Designing an antibody Fv against carboxymuconolactone decarboxylase

The target is carboxymuconolactone decarboxylase: MGSLFDKDPELKRLYDKGLEVRKKVMGKEYVERSLSQATDFNRELQEMVTIFAWGLIWTREDIIPRKIKSLINIGILSALNRQNELKLHIKGAIRNGCTEEEIKEVLLQVGVYCGLPAAMESFRIAQEAIKELEDEEKSEKHKDN

The starting Fv is: VH: EVQLVQSGAEVKKPGASVKVSCKASGYDFTFYWLYWVRQAPGQGLEWIGEIQPEDGDTNFNEKFKSRATLTVDTSTSTAYLELSSLRSEDTAVYYCARRWRFKYWGQGTLVTVSS VL: DIQMTQSPSSLSASVGDRVTITCKASQNIYLELAWFQQKPGKAPKGLIYSAKRLNSGVPSRFSGSGSGTDFTLTISSLQPEDFATYYCQQSYSETWTFGQGTKVEIK

The predicted pose of the binder on its target:
């Protein structure tokens, strides 16, 4: 079985809300690919991410809009040195309408409060994220990365 | 390469509606916002609004909000602008464009409104 | 709405000239300004975003400067293909607005 819904079917409603917001922020194709790669081993974790991060927190847009949530997450992920997640959320922030200058300001603040090496690594990751988006435009046919 | 290819020119009478299409290729259509701009003959550029293709979220210039509808068809990677209750001052070239870095534009669609 | 005012409305210049176009916003738009080039009968082409950042494929003779309310587009050495109309645009407010345009003509 390997699904949270086997014991707690009520979680499905929050999962569905979370999936909708996750697609809006991170992009439908990326999210569908990520879910299609879920295994029996990690399926419940993928469900928890969609339920709790996306369903509980990202749906709360009336006080902190999605654009600002992206900037907050970039700061958190940079400070925690979560490189893969940071790259994904930088791309999501761009999709969400954050400017590259806003992202830069967040990472500079991380440098002051969390240490310059963290900011240096995060700038590298931000430049990679932007480069990857640019490279997708040069492809003959876009293919999921 | 990124391309935005728009539908052909239209001639309409006052009071009618027009629907302009914008077919995107060369990138992930649902990832980026698209926006619409018009240009009356010999005039400058005027922003109409924008749409996120994934969920259909829109922002409009208040001037157009009551008459403009933005939609998308993600299965064909196509965005649409529909403008209703046309007047002669709506005669313009209508452009679609991709928001991120403001780089890519459609070729434009001339809409002529004449009585 | 934020009003964008370009100066001059038109100018005549020769190949090789340095050309400067200014754009003034009616209120602070920080760095949320883009510059576009439009040739007759063609769609606009995005030159510069975030006031100063050059789009890929745009010649390095184009540069942008400024922040807040006062912005400048500079062409360091005008080429034959640069005779066009140039527009600034703000994307800071809910409704985006363009400057009225600056036509650069051959002298």
């Amino acid at each position: 079985m390997g699904s949270l819904f086997d014991k707690d079917p009520e979680l499905k409603r929050l999962y569905d809300k979370g999936l909708e917001v996750r697609k809006k922020v991170m992009g439908k194709e990326y999210v569908e690919r990520s879910l299609s790669q879920a295994t029996d081993f990690n399926r419940e974790l993928q469900e928890m991410v969609t339920i709790f991060a996306w369903g509980l927190i990202w749906t709360r847009e009336d006080i902190i809009p999605r654009k600002i949530k992206s900037l907050i997450n970039i700061g958190i992920l940079s400070a925690l040195n979560r490189q893969n997640e940071l790259k994904l959320h930088i791309k999501g922030a761009i999709r969400n309408g954050c400017t590259e200058e806003e992202i830069k300001e967040v990472l500079l603040q991380v440098g002051v409060y969390c240490g310059l090496p963290a900011a240096m690594e995060s700038f590298r990751i931000a430049q990679e994220a932007i480069k990857e988006l640019e490279d997708e435009e040069k492809s003959e046919k876009h293919k999921d990365n | 390469e990124v391309q935005l290819v728009q539908s052909g020119a239209e001639v309409k009478k006052p009071g009618a509606s027009v629907k302009v299409s914008c077919k995107a290729s060369g990138y992930d259509f649902t990832f980026y916002w698209l926006y619409w701009v018009r240009q009356a003959p010999g005039q400058g550029l005027e922003w109409i609004g924008e749409i996120q293709p994934e969920d259909g979220d829109t922002n409009f210039n208040e001037k157009f909000k009551s008459r403009a509808t933005l939609t998308v068809d993600t299965s064909t990677s196509t965005a649409y602008l529909e403008l209703s209750s046309l007047r002669s001052e709506d005669t313009a070239v209508y452009y679609c464009a991709r928001r991120w870095r403001f780089k890519y534009w459609g070729q434009g669609t001339l809409v002529t409104v004449s009585s | 709405d934020i009003q964008m005012t370009q100066s001059p409305s038109s100018l005549s210049a020769s190949v090789g000239d340095r050309v400067t176009i200014t754009c003034k916003a009616s209120q602070n738009i920080y760095l949320e300004l883009a510059w576009f080039q439009q040739k007759p009968g063609k769609a606009p082409k995005g030159l510069i975003y975030s006031a100063k950042r050059l789009n890929s494929g745009v010649p390095s003779r184009f540069s942008g400067s400024g922040s807040g309310t006062d912005f400048t587009l500079t062409i360091s050495s005008l080429q034959p293909e640069d005779f066009a109309t140039y527009y600034c645009q703000q994307s800071y407010s809910e409704t985006w607005t363009f400057g009225q345009g600056t036509k650069v003509e051959i002298k």

All structures and outcomes here are computed predictions, unverified by experiment. Each chain is numbered sequentially, with H: and L: marking the antibody's heavy and light chains and target residues left unprefixed.

Problem: What does H:Y104R + L:E32S + L:R53G do to the starting design?

Solution: Predicted binding is reduced. The variant gives up a hydrogen bond from H:Y104 in CDR-H3 to E137 and a salt bridge from L:R53 in CDR-L2 to E101. These losses may outweigh removing the L:E32 charge near E102, but the new complex cannot be placed reliably.

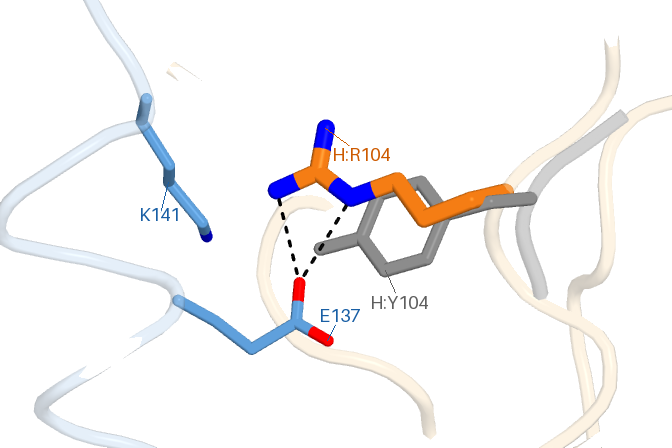
H:Y104R beside E137 and K141, with the old side chain gray, the new one orange and target residues blue. Here and below, any dashes link polar atoms that lie close in one sampled model; the text goes by what most predictions agree on, which may be fewer bonds.

Problem: How does H:D57F + L:Y49N compare with the start?

Solution: It is a far poorer predicted binder, with an uncertain binding geometry. Framework residue L:Y49 only grazes E100, so the likelier cost is in CDR-H2, where phenylalanine cannot replace the salt bridge from H:D57 to R66.

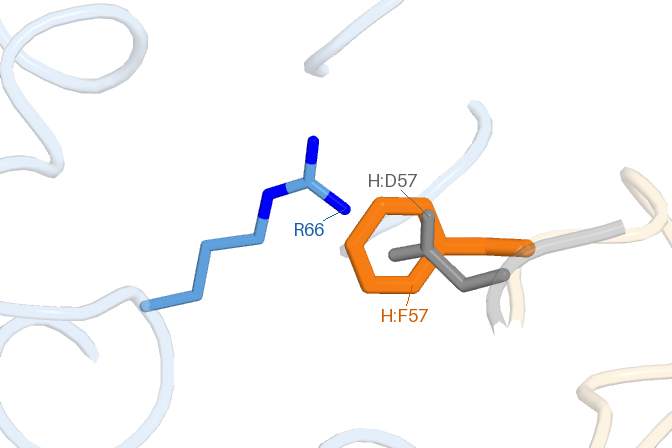
H:D57F beside R66.

Problem: What about H:D28R + H:D57E + L:R53D?

Solution: This is expected to enhance affinity and becomes the current lead. In CDR-H1, H:D28 sits near the like-charged E29, whereas arginine forms a salt bridge with E136. H:E57 keeps the R66 bridge, and nearby H:E54 gains contacts with G27, the K28 backbone and R95. Together these apparently outweigh turning the attraction between L:R53 and E101 into repulsion.

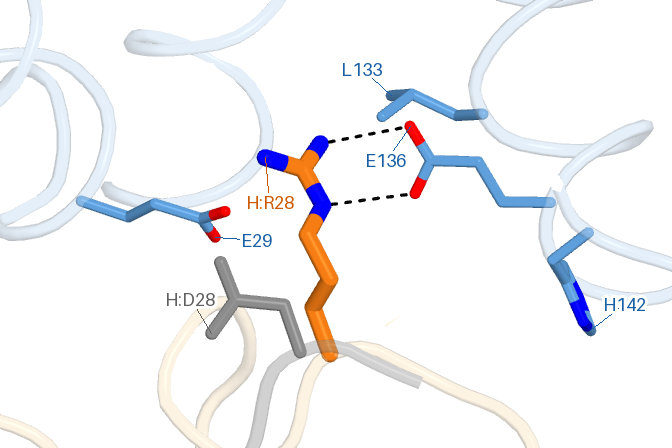
H:D28R with E29, L133, E136 and H142.

Problem: How does this lead respond to H:E54D + H:D55T + L:T95V?

Solution: Predicted binding is improved, and all three mutations carry forward. In CDR-H2, the shorter H:D54 retains the K28 backbone hydrogen bond and R95 salt bridge, while H:Q52 gains packing against R95. H:T55 loses a salt bridge to K24 but still rests against it, and L:95 makes no lasting contact either way. A snugger fit around R95 may explain the gain.

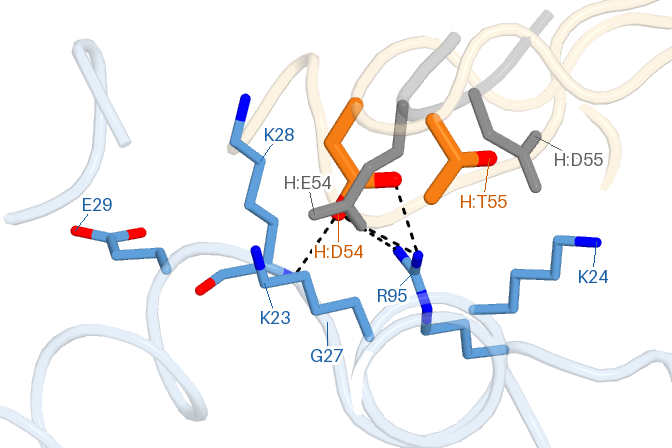
H:E54D + H:D55T with K24, K28 and R95.

Problem: What follows from H:D54W + L:Y49R + L:S50N?

Solution: It is predicted to destabilize the complex greatly, and no dependable structure emerges. Both original light-chain residues are peripheral, which points to the bulky, uncharged tryptophan replacing the acid that pairs with R95.

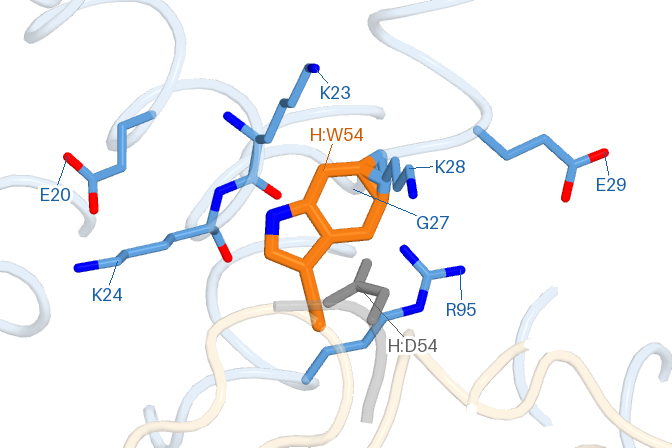
H:D54W with K24, K28 and R95.

Problem: Where does H:Y104F + L:Y49V + L:S50G take us?

Solution: To a poorer predicted binder. Phenylalanine still touches E137 but lacks the hydroxyl that hydrogen-bonds to it. The smaller light-chain residues lose their glancing contacts, and CDR-L1 stops packing against T99 and E101, so either chain could be responsible.

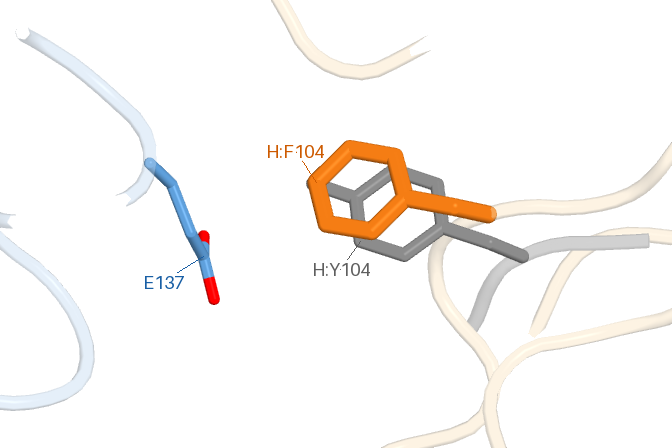
H:Y104F beside E137.

Problem: What would you expect of H:R28D + L:K52R + L:D53R?

Solution: Predicted binding is reduced. In CDR-L2, the E101 salt bridge merely passes from L:K52 to L:R53, which also approaches the like-charged K104. Meanwhile H:28 trades its E136 bridge for repulsion from E29, plausibly the main cost.

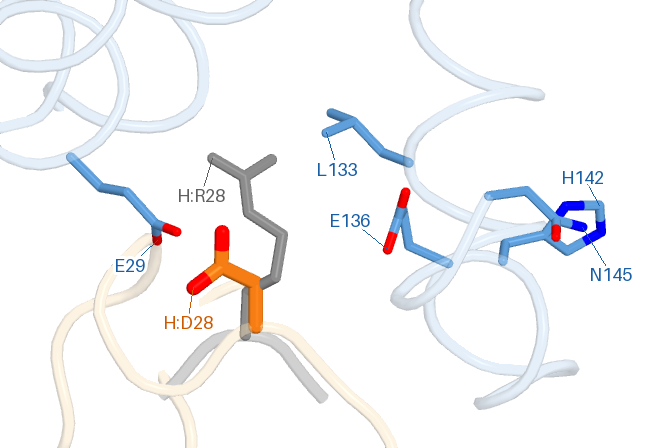
H:R28D with E29, E136 and H142.

Problem: How does H:T30A + H:Y32F, both in CDR-H1, fare?

Solution: It is predicted to stabilize the complex and becomes the current lead. H:Y32 only brushes L133, whereas phenylalanine packs against it, a suitable pairing of nonpolar side chains. H:30 loses its backbone hydrogen bond to R95, but H:Q52 gains packing on K24 and a hydrogen bond to its backbone. Neither mutation can be credited alone.

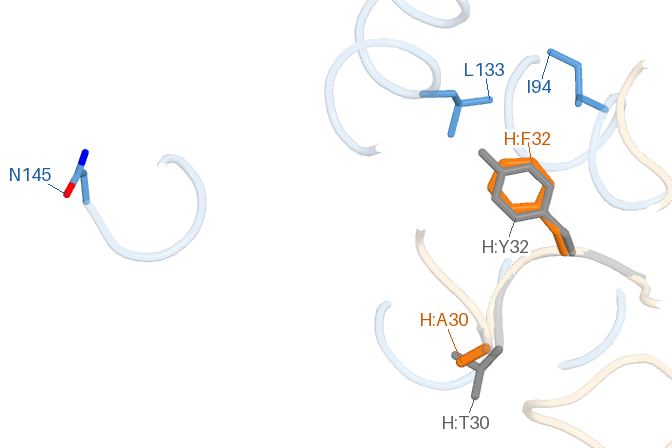
H:T30A + H:Y32F with I94, L133 and N145.

Problem: What happens with H:R28D + H:D54G + H:E57D?

Solution: This is expected to reduce affinity sharply. H:D57 still reaches R66, but H:D28 faces two acids, E29 and E136, and glycine forfeits the bonds to K28 and R95. The packing of H:F32 on L133 also goes, suggesting that the disruption spreads.

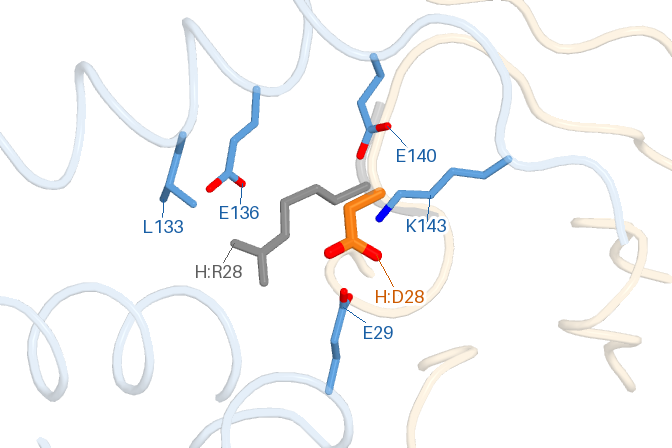
H:R28D with E29, L133 and E136.

Problem: And H:G26Y + H:D54Y?

Solution: Predicted binding is greatly reduced. H:Y26 in CDR-H1 lies against E140, and H:Y54 against K23, K24, K28 and R95. This added packing apparently cannot replace the aspartate's salt bridge and hydrogen bond, or the contacts lost by H:F31, H:F32 and H:Q52.

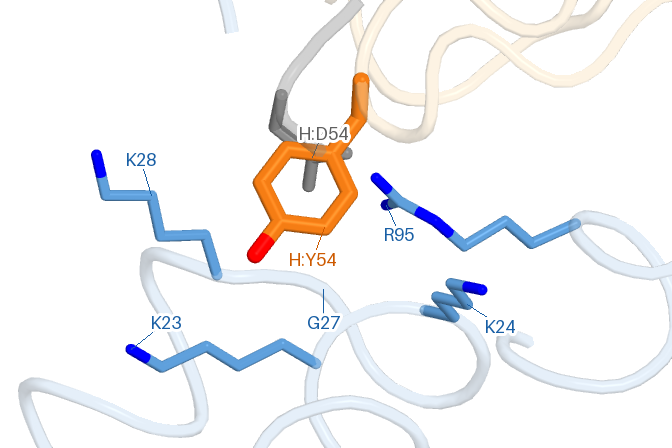
H:D54Y with K23, K24, K28 and R95.

Problem: What is the effect of H:F32Y + H:Q52Y + L:S50L?

Solution: The variant is a much poorer predicted binder. H:Q52 hydrogen-bonds to both R95 and the K24 backbone, a role a rigid ring may not fill, and H:Y32 returns a hydroxyl to the L133 contact. Without a trustworthy structure, the cause stays open.

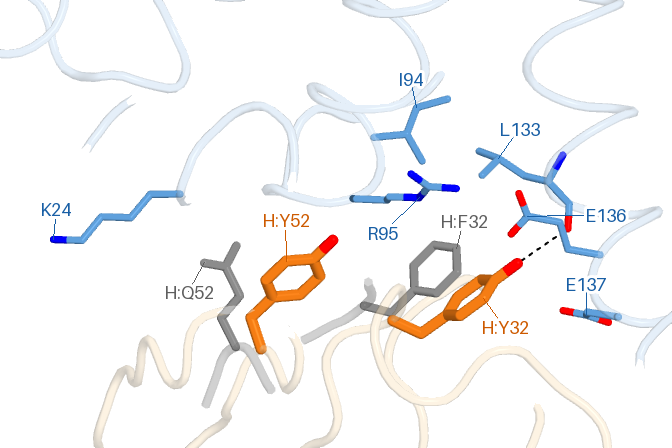
H:F32Y + H:Q52Y with K24, R95 and L133.

Problem: How does the current lead take H:Y27H + H:F32D + H:R98S?

Solution: These mutations are predicted to destabilize the complex severely. H:H27 in CDR-H1 gains contacts with E137 and S139, but H:D32 abandons the nonpolar L133, and serine removes the CDR-H3 salt bridge from H:R98 to E137. The losses seem to dominate.

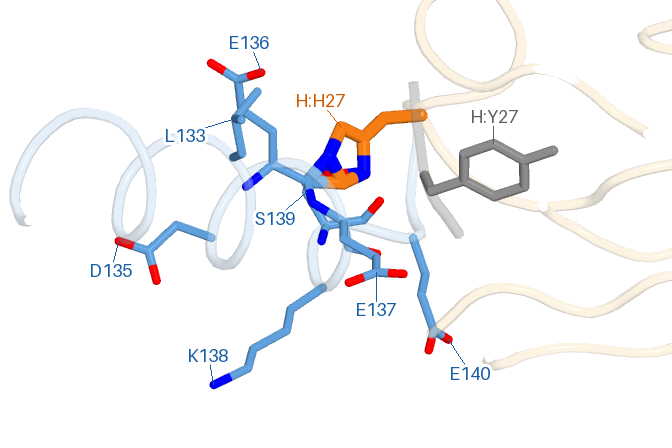
H:Y27H with E136, E137, S139 and E140.

Problem: What comes of H:Q52D + H:D54Q + L:D53R?

Solution: Predicted binding falls steeply. The R95 salt bridge moves from H:54 to H:52, which lets go of K24, while H:Q54 hydrogen-bonds to the K28 and E29 backbone. L:R53 pairs with E101 but sits near K104. It appears to matter which position supplies the acid for R95.

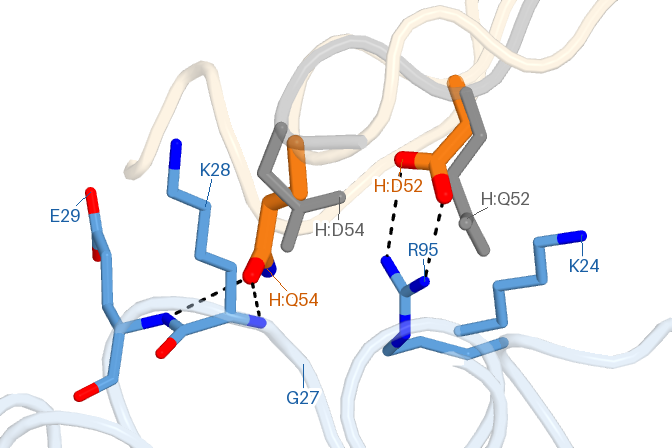
H:Q52D + H:D54Q with K24, K28, E29 and R95.

Problem: What do you make of H:D54E + L:S50T + L:D53E?

Solution: It is expected to reduce affinity greatly. H:E54 keeps the R95 bridge but brings its charge near E29, while H:Q52 loses K24 and H:T55 loses K23. L:T50 gains packing on E101, and L:E53 still faces that acid. The longer side chain at H:54 may unsettle CDR-H2.

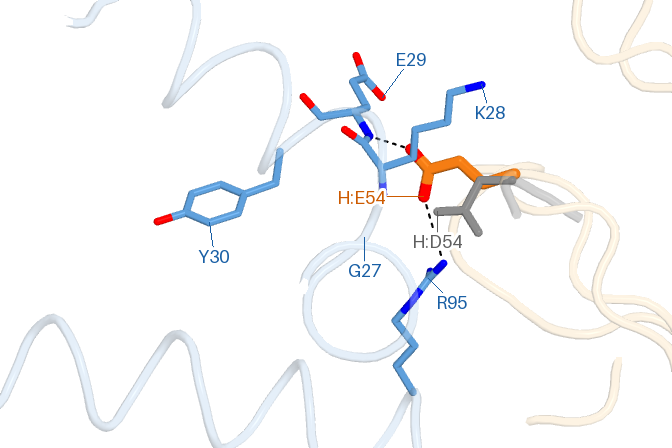
H:D54E with K28, E29 and R95.

Problem: How does H:R28K + H:D54R turn out?

Solution: It is a far poorer predicted binder, with no reliable placement on the target. Lysine preserves the charge at H:28, so the likelier cause is putting a positive charge at H:54, beside K28 and R95.

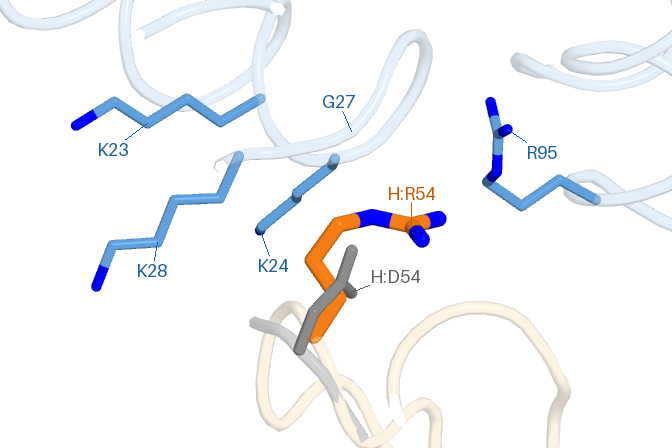
H:D54R with K24, K28 and R95.

The best design overall, a far better predicted binder than the start, carries H:D28R + H:T30A + H:Y32F + H:E54D + H:D55T + H:D57E + L:R53D + L:T95V: VH: EVQLVQSGAEVKKPGASVKVSCKASGYRFAFFWLYWVRQAPGQGLEWIGEIQPDTGETNFNEKFKSRATLTVDTSTSTAYLELSSLRSEDTAVYYCARRWRFKYWGQGTLVTVSS VL: DIQMTQSPSSLSASVGDRVTITCKASQNIYLELAWFQQKPGKAPKGLIYSAKDLNSGVPSRFSGSGSGTDFTLTISSLQPEDFATYYCQQSYSEVWTFGQGTKVEIK

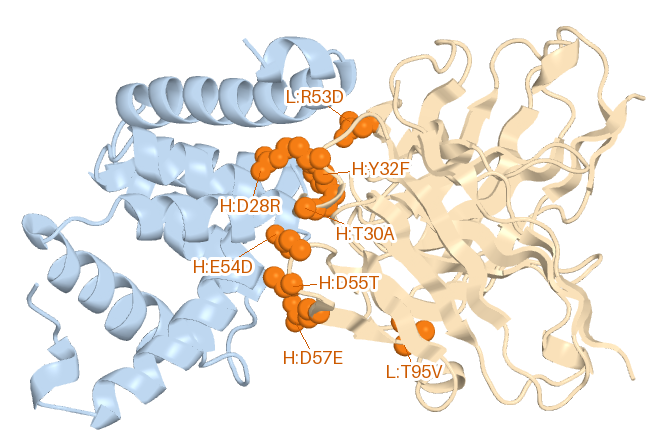
The final complex, with the target pale blue, the binder pale orange and side chains that differ from the start as orange spheres.

What does this target want? Mutations always come in groups here, so each position's role is inferred. Against the basic patch of K24, K28, R66 and R95, the predictions favor a polar, acidic CDR-H2: glutamine at H:52, the short aspartate at H:54 and an acid at H:57. Against the glutamates, they favor arginines and a hydrogen-bond donor: H:R28 for E136, H:R98 and H:Y104 for E137, and the unvaried H:R101 for E100 and E134. Aromatic rings supply packing, with H:F32 on L133 and the unvaried H:F31 and H:W100 around K91, I94 and R95.

The predictions disfavor an acid at H:28, replacing H:D54 even with glutamate, and trading these salt bridges and hydrogen bonds for bulk. Restoring the light-chain bridge from L:53 to E101 is not predicted to make up for losses in the heavy chain, which carries most of the interface.